The target is a DUF2795 domain-containing protein from Methanobacteriaceae, or possibly one domain of it: MAVTAADVERAIRGIDFPADRNDLIQQAQNNKADSNVIDILKNLPGNQFNSPIDVSKAFGKERRMHRG

The starting binder is a nanobody (VHH), numbered sequentially along its chain: QVQLVESGGGLVQAGGSLRLSCTASGYLTDDVDYAWYRQAPGKERELVAAIDDDRTPMYADSVKGRFTISRDNTKNTVSLQMDSLKPEDTAVYYCNALNFYRGSFLPDEFWGQGTQVTVSS

Structure prediction before any mutation:
């Protein structure tokens, strides 16, 4: 099942920005996100996210290059 | 309403060059990302190249060193310079845009109608 931007949004809901990749992963674990969403977060390009749009852009790049 | 229009396709001999252009009409934010995809007969559509708002490019392995993506934000245009073309590059090439908004996780996605590139032996 393909991970969507909405899945990522739900997974990190409640996070405080700025955040790094580990912060995103921890928040997703706290929100009980599926392991496939956690795996996507581990593969996001970049490590500094200053606002929600930075996460959305990183997800877009990950999906273009790793969609399979 | 955004429309993407590709141009620059055509027939070229192996080893030759083509430059594709894609111009967006309508409003795109400063946070737009562009890409070129291609689809050959009987194959799935695949990423060729992408370029983000910082002008950082990404390329499929099959085109690295031969293709160059670039963008002109004043004209809302993305281009693909294709050098050292091979018959395997024959496909319909599609322009793609992801238009990101600062208040949303969900971008809008736009596709062009495609332009045929045919590389003969």
């Amino acid at each position: 099942m393909a991970v969507t931007a909405a899945d990522v949004e739900r997974a990190i809901r409640g996070i405080d920005f700025p955040a790094d990749r580990n912060d995103l992963i921890q928040q997703a674990q706290n929100n009980k996100a599926d392991s496939n969403v956690i795996d996507i977060l581990k593969n996001l390009p970049g490590n500094q996210f200053n606002s929600p749009i930075d996460v959305s852009k990183a997800f877009g790049k990950e999906r273009r290059m790793h969609r399979g | 309403q955004v429309q993407l229009v590709e141009s620059g396709g055509g027939l070229v001999q192996a080893g030759g060059s083509l430059r594709l252009s894609c111009t967006a009409s309508g409003y795109l934010t400063d946070d737009v990302d562009y890409a070129w995809y291609r689809q050959a007969p009987g194959k799935e559509r695949e990423l060729v190249a992408a370029i983000d708002d910082d002008r950082t490019p990404m390329y499929a392995d099959s085109v690295k060193g031969r293709f160059t993506i670039s963008r002109d934000n004043t004209k809302n245009t993305v281009s693909l310079q294709m050098d050292s073309l091979k018959p395997e590059d024959t496909a319909v090439y599609y322009c793609n845009a992801l238009n990101f908004y600062r208040g949303s996780f969900l971008p809008d996605e736009f596709w062009g109608q495609g332009t045929q590139v045919t590389v003969s032996s």

The site is mostly helical. The binder's CDR3 covers target A5, E9, P52, I53, V55 and S56, while aspartates in CDR1 and CDR2 pair with target K57 and K61. Target R64 lies among binder A35, Y37, L47, N96 and L98. All structures and outcomes here are computed predictions, not laboratory measurements. Each trial modifies the current lead, the best design so far.

Trial 1 combines Y59→L in CDR2 with R102→E in CDR3. Y59 has no stable target contact, while R102 rests on target I53, near the like charge of K57. The pair greatly weakens predicted binding. No reliable pose emerges, so contacts cannot show which replacement is responsible.

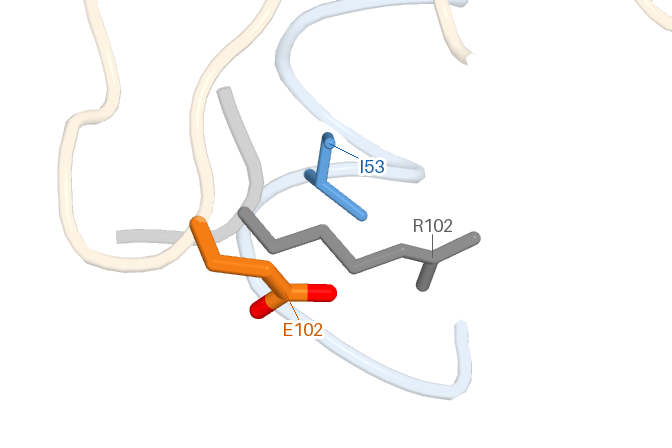
R102→E beside target I53, with the old side chain gray, the new one orange and target residues blue. The close-ups each come from a single predicted structure, whose polar contacts are dashed; a bond that most other predictions lack is treated as absent in the text.

Trial 2 makes M58→E in CDR2, where methionine lies against target K61 and M65. This makes the nanobody bind worse in the prediction. Glutamate only grazes those residues, and binder D31 loses its salt bridge to target K57, although other bridges form. Methionine's nonpolar packing seems more useful here than an added charge.

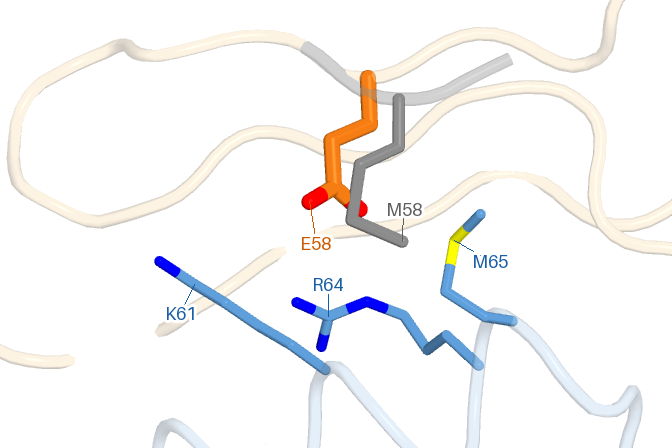
M58→E with target K61, R64 and M65.

Trial 3 tests N96→E in CDR3, replacing an asparagine that hydrogen-bonds to target R64. The current lead is expected to remain the better binder by far. The variant cannot be placed with confidence. Despite its complementary charge, glutamate may be too long for this spot.

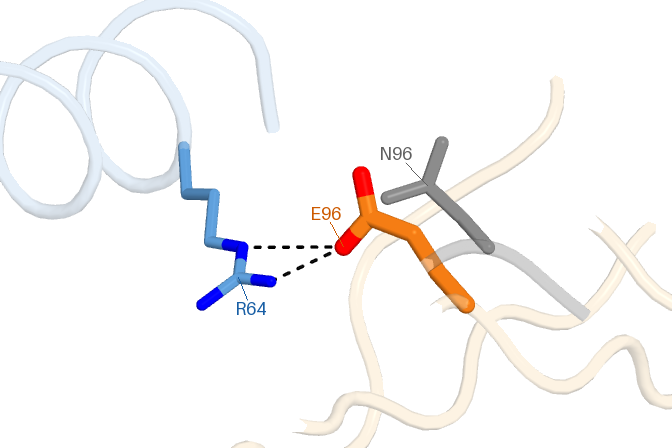
N96→E with target R64.

Trial 4 introduces F100→D in CDR3, where the ring lies across target I53, S56 and K57. The resulting binder is predicted to grip much less firmly. It has no dependable pose, plausibly because a small, charged side chain cannot supply the ring's broad packing surface.

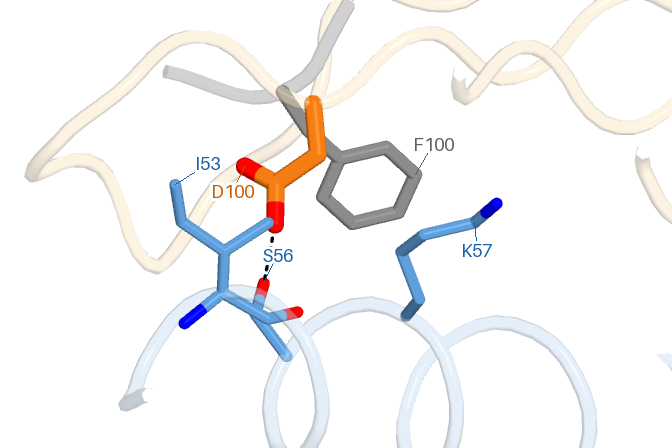
F100→D with target I53, S56 and K57.

Trial 5 pairs Y59→D, at a position without steady target contact, with F100→L, replacing the same ring on target I53, S56 and K57. Predicted affinity falls sharply, again without a reliable pose. Hydrophobicity alone may not suffice at position 100, though Y59→D could also be to blame.

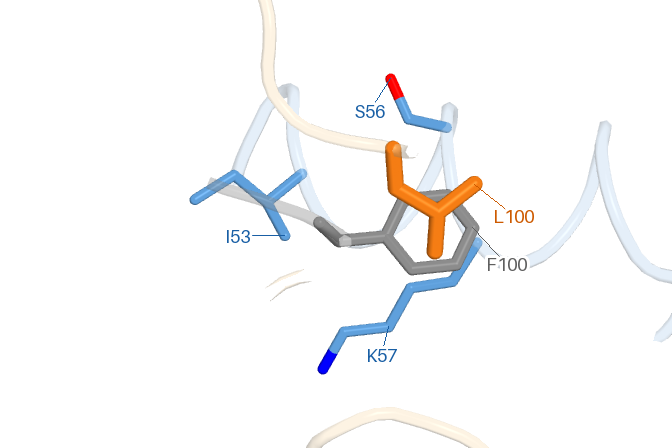
F100→L with target I53, S56 and K57.

Trial 6 joins R102→E with L106→I in CDR3. The arginine sits on target I53 near K57, and the leucine touches target A5. Together the replacements improve predicted binding, and both enter the current lead. E102 only brushes target I53, while I106 packs against target A6. Relief of charge repulsion and a better fit for isoleucine may each contribute. Since R102→E is tolerated here, suspicion in trial 1 shifts toward Y59→L.

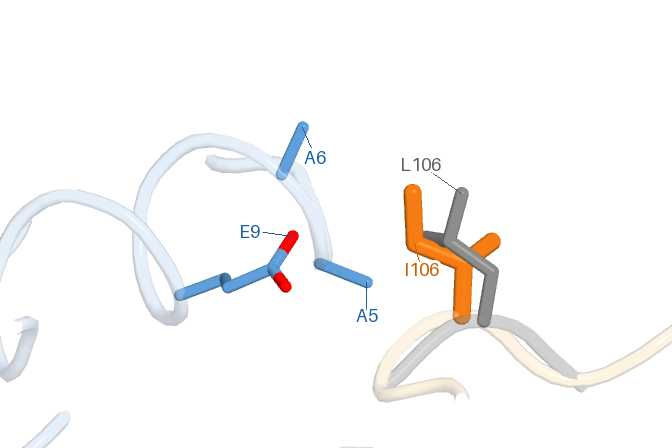
L106→I with target A5, A6 and E9.

Trial 7 makes D53→S in CDR2 and N99→L in CDR3. Binder D53 forms a salt bridge with target K57, while N99 has no lasting contact. The modelled nanobody binds better, and both replacements are kept. S53 scarcely reaches target K57, L99 finds no steady partner, and binder M58 gains packing on target R64. That salt bridge appears dispensable, but the contacts do not clearly explain the gain.

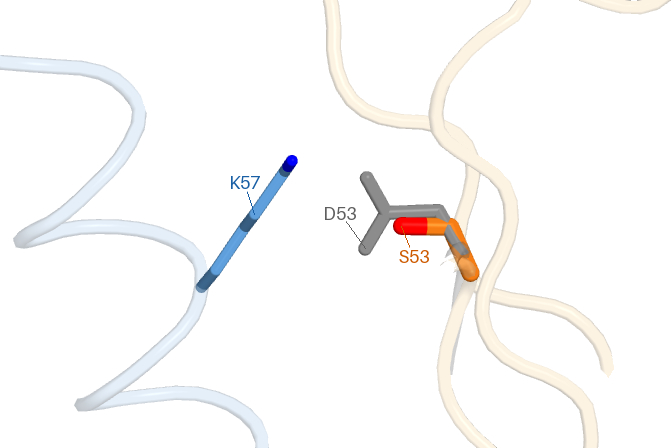
D53→S with target K57.

Trial 8 tries L98→E in CDR3, where leucine packs against target R64. The current lead stays the better predicted binder. Glutamate keeps that packing and forms salt bridges with target R63 and R64, but binder D33 and M58 lose contacts with R64, and binder F100 leaves target I53. The new bridges probably do not repay the disturbance and the cost of taking a charge out of water.

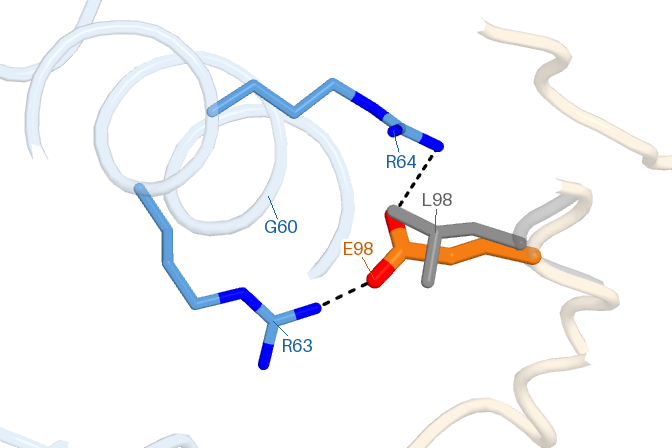
L98→E with target G60, R63 and R64.

Trial 9 makes G103→D at a CDR3 glycine with no consistent target contact. This yields a binder predicted to grip more firmly, which becomes the current lead. Aspartate merely skims target P52, but binder F105 trades target A5 and V8 for F17, binder I106 adds target A5, and binder E109 forms a salt bridge with target R63. The benefit is probably indirect, as replacing a flexible glycine may reshape the loop.

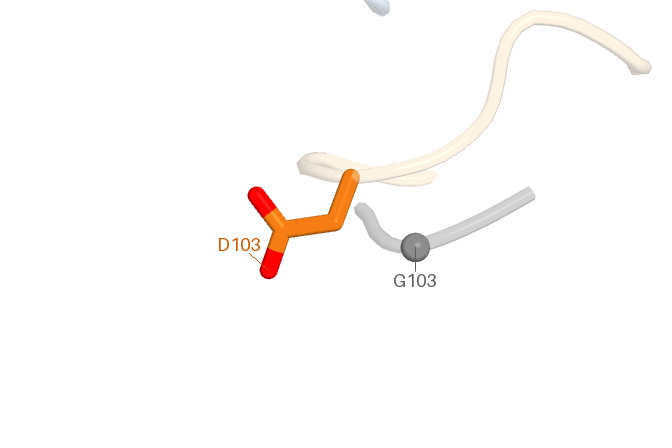
G103→D, with no target residue near enough to be drawn.

Trial 10 tests F100→H, exchanging the ring on target I53, S56 and K57 for a more polar one. Computed affinity falls steeply. Histidine keeps those neighbors and adds a hydrogen bond to S56, yet binder D52 and M58 both lose hold of target K61. Phenylalanine may help seat the wider interface in a way histidine cannot.

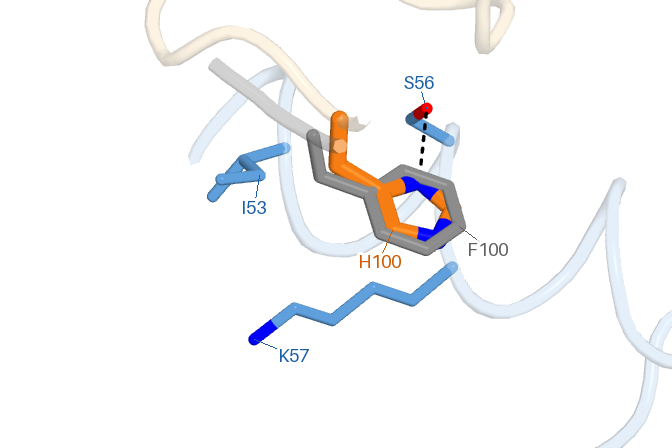
F100→H with target I53, S56 and K57.

Trial 11 applies I106→L, restoring the original residue where isoleucine contacts target A5 and A6. This weakens predicted binding. Leucine touches both alanines and also target E9, so lost contacts are not the explanation. Isoleucine's branching near the backbone may suit the loop better, and this isolated comparison suggests it contributed in trial 6.

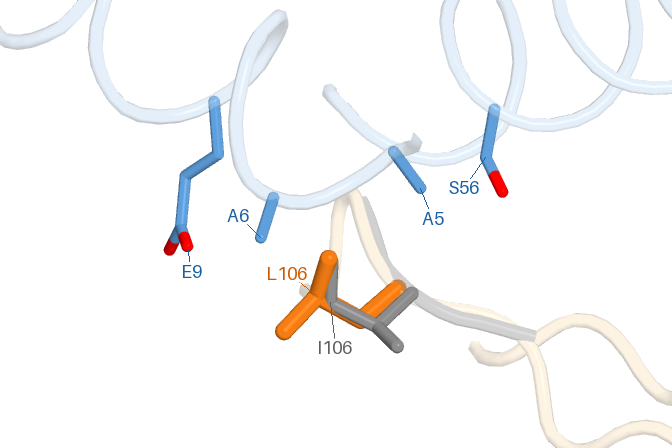
I106→L with target A5, A6, E9 and S56.

Trial 12 places S104→E in CDR3, where serine lightly touches target P52, I53 and S56. The nanobody is predicted to bind about as well as before, and serine stays. Glutamate approaches the like charge of target E9, while binder F105 exchanges target F17 for A5, V8 and S56. These effects may roughly cancel.

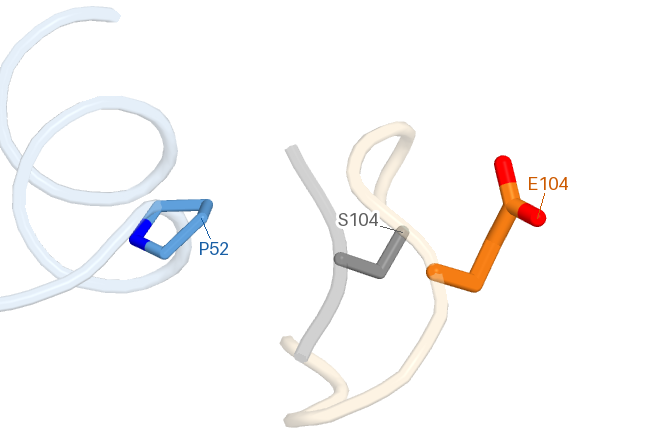
S104→E with target P52.

Trial 13 combines S104→K with P107→Y in CDR3. The serine grazes target P52, I53 and S56, and the proline grazes target A5 and S56. The current lead is expected to outperform this variant. Lysine remains peripheral and tyrosine packs against target F59 and G60, but the binder loses M58's packing on target K61, F105's backbone hydrogen bond to target S56 and E109's bridge to target R63. Removing proline may alter the loop's shape, although neither replacement is tested alone.

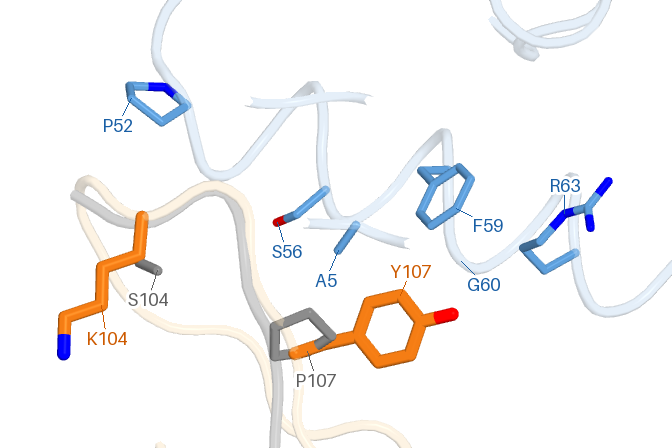
P107→Y and S104→K with target A5, P52, S56, F59, G60 and R63.

Trial 14 makes E102→D and F105→L in CDR3. E102 skirts target S51, P52 and I53, while F105 nestles among target E9, I12, F17, P52 and V55. The modelled grip is about equally firm, so the current lead is unchanged. D102 stays marginal, and L105 contacts target E9, I12, V55 and S56 while preserving the backbone hydrogen bond to S56. A smaller hydrophobic side chain apparently serves this patch adequately.

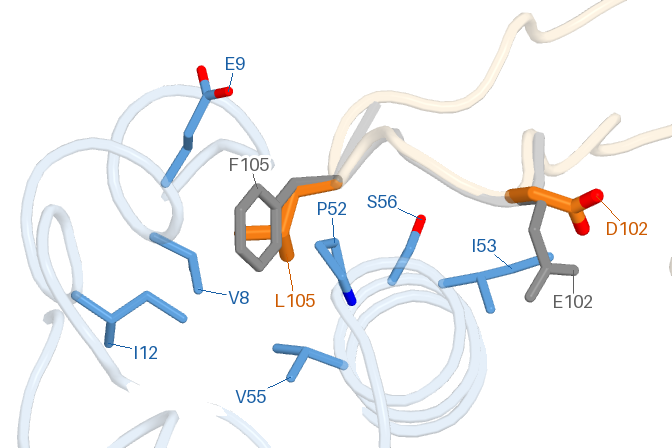
F105→L and E102→D with target V8, E9, I12, P52, I53, V55 and S56.

Trial 15 couples F100→L with F105→R, replacing the ring on target I53, S56 and K57 and the ring beside target I12, F17 and V55. Predicted affinity drops far below the current lead's, and no trustworthy pose results. Arginine may be ill suited to a largely nonpolar patch, but F100→L, also present in trial 5, could account for the loss.

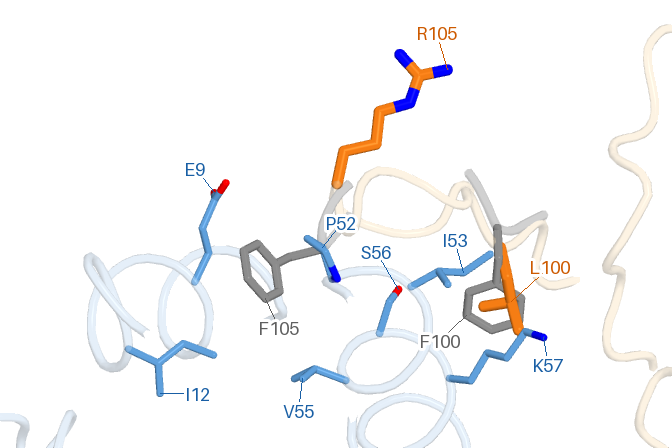
F105→R and F100→L laid onto the earlier design's pose, with target E9, I12, P52, I53, V55, S56 and K57.

Trial 16 introduces D33→W in CDR1, where aspartate shares a backbone hydrogen bond with target R64. This greatly weakens predicted binding. The nanobody adopts a different pose, with tryptophan hydrogen-bonding to target E9 and lying against E9, I12, F17 and P52. The bulky ring may fit poorly in the original arrangement and instead claim the patch that binder F105 occupied.

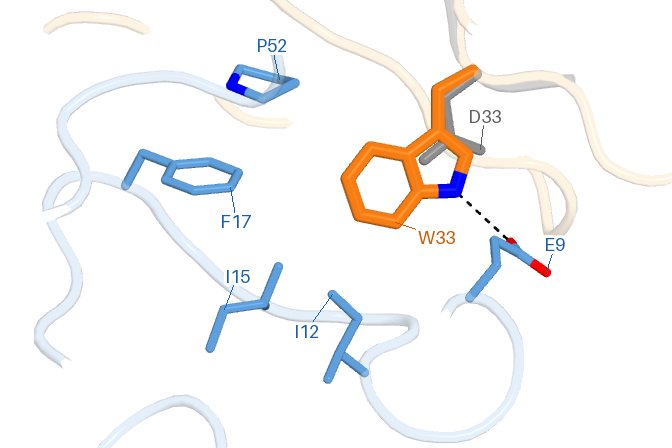
D33→W with the old binder laid onto the new pose, showing target E9, I12, I15, F17 and P52.

The best design overall comes from trial 9 and carries D53→S, N99→L, R102→E, G103→D and L106→I. Its interface is confidently modelled, and it is predicted to bind far better than the start: QVQLVESGGGLVQAGGSLRLSCTASGYLTDDVDYAWYRQAPGKERELVAAIDSDRTPMYADSVKGRFTISRDNTKNTVSLQMDSLKPEDTAVYYCNALLFYEDSFIPDEFWGQGTQVTVSS

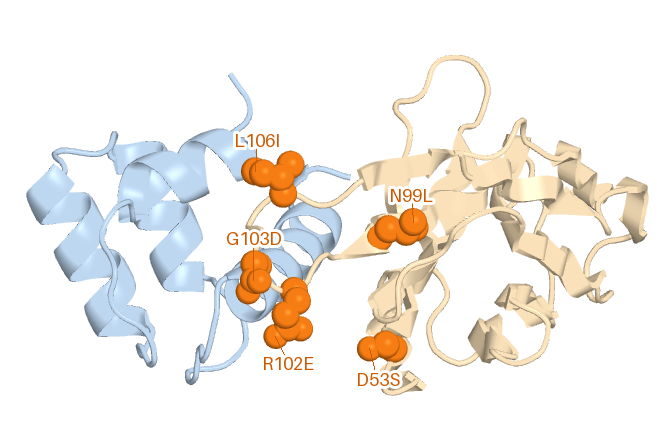
The whole final complex, with the target pale blue, the binder pale orange and side chains that differ from the start as orange spheres.

Against this target, the predictions favor hydrophobic CDR3 contacts bordered by well-placed acids. The binder does best with phenylalanine at 100 over target I53, S56 and K57, phenylalanine or perhaps leucine at 105 near target I12 and V55, and isoleucine at 106 against target A5 and A6. Binder D31, D52 and E109 pair with target K57, K61 and R63, respectively. Aspartate is preferred to glycine at 103, and an acid at 102 is compatible with the best predictions.

Around target R64 and M65, the predictions favor keeping the binder's neutral side chains: Y37 and N96 for hydrogen bonds, and M58 and L98 for packing. They disfavor glutamate at 58, 96 or 98 despite the nearby positive charges, as well as polar replacements at 100 and tryptophan at 33. Replacing Y59 or P107, or putting arginine at 105, also looks risky, though that evidence comes only from paired replacements.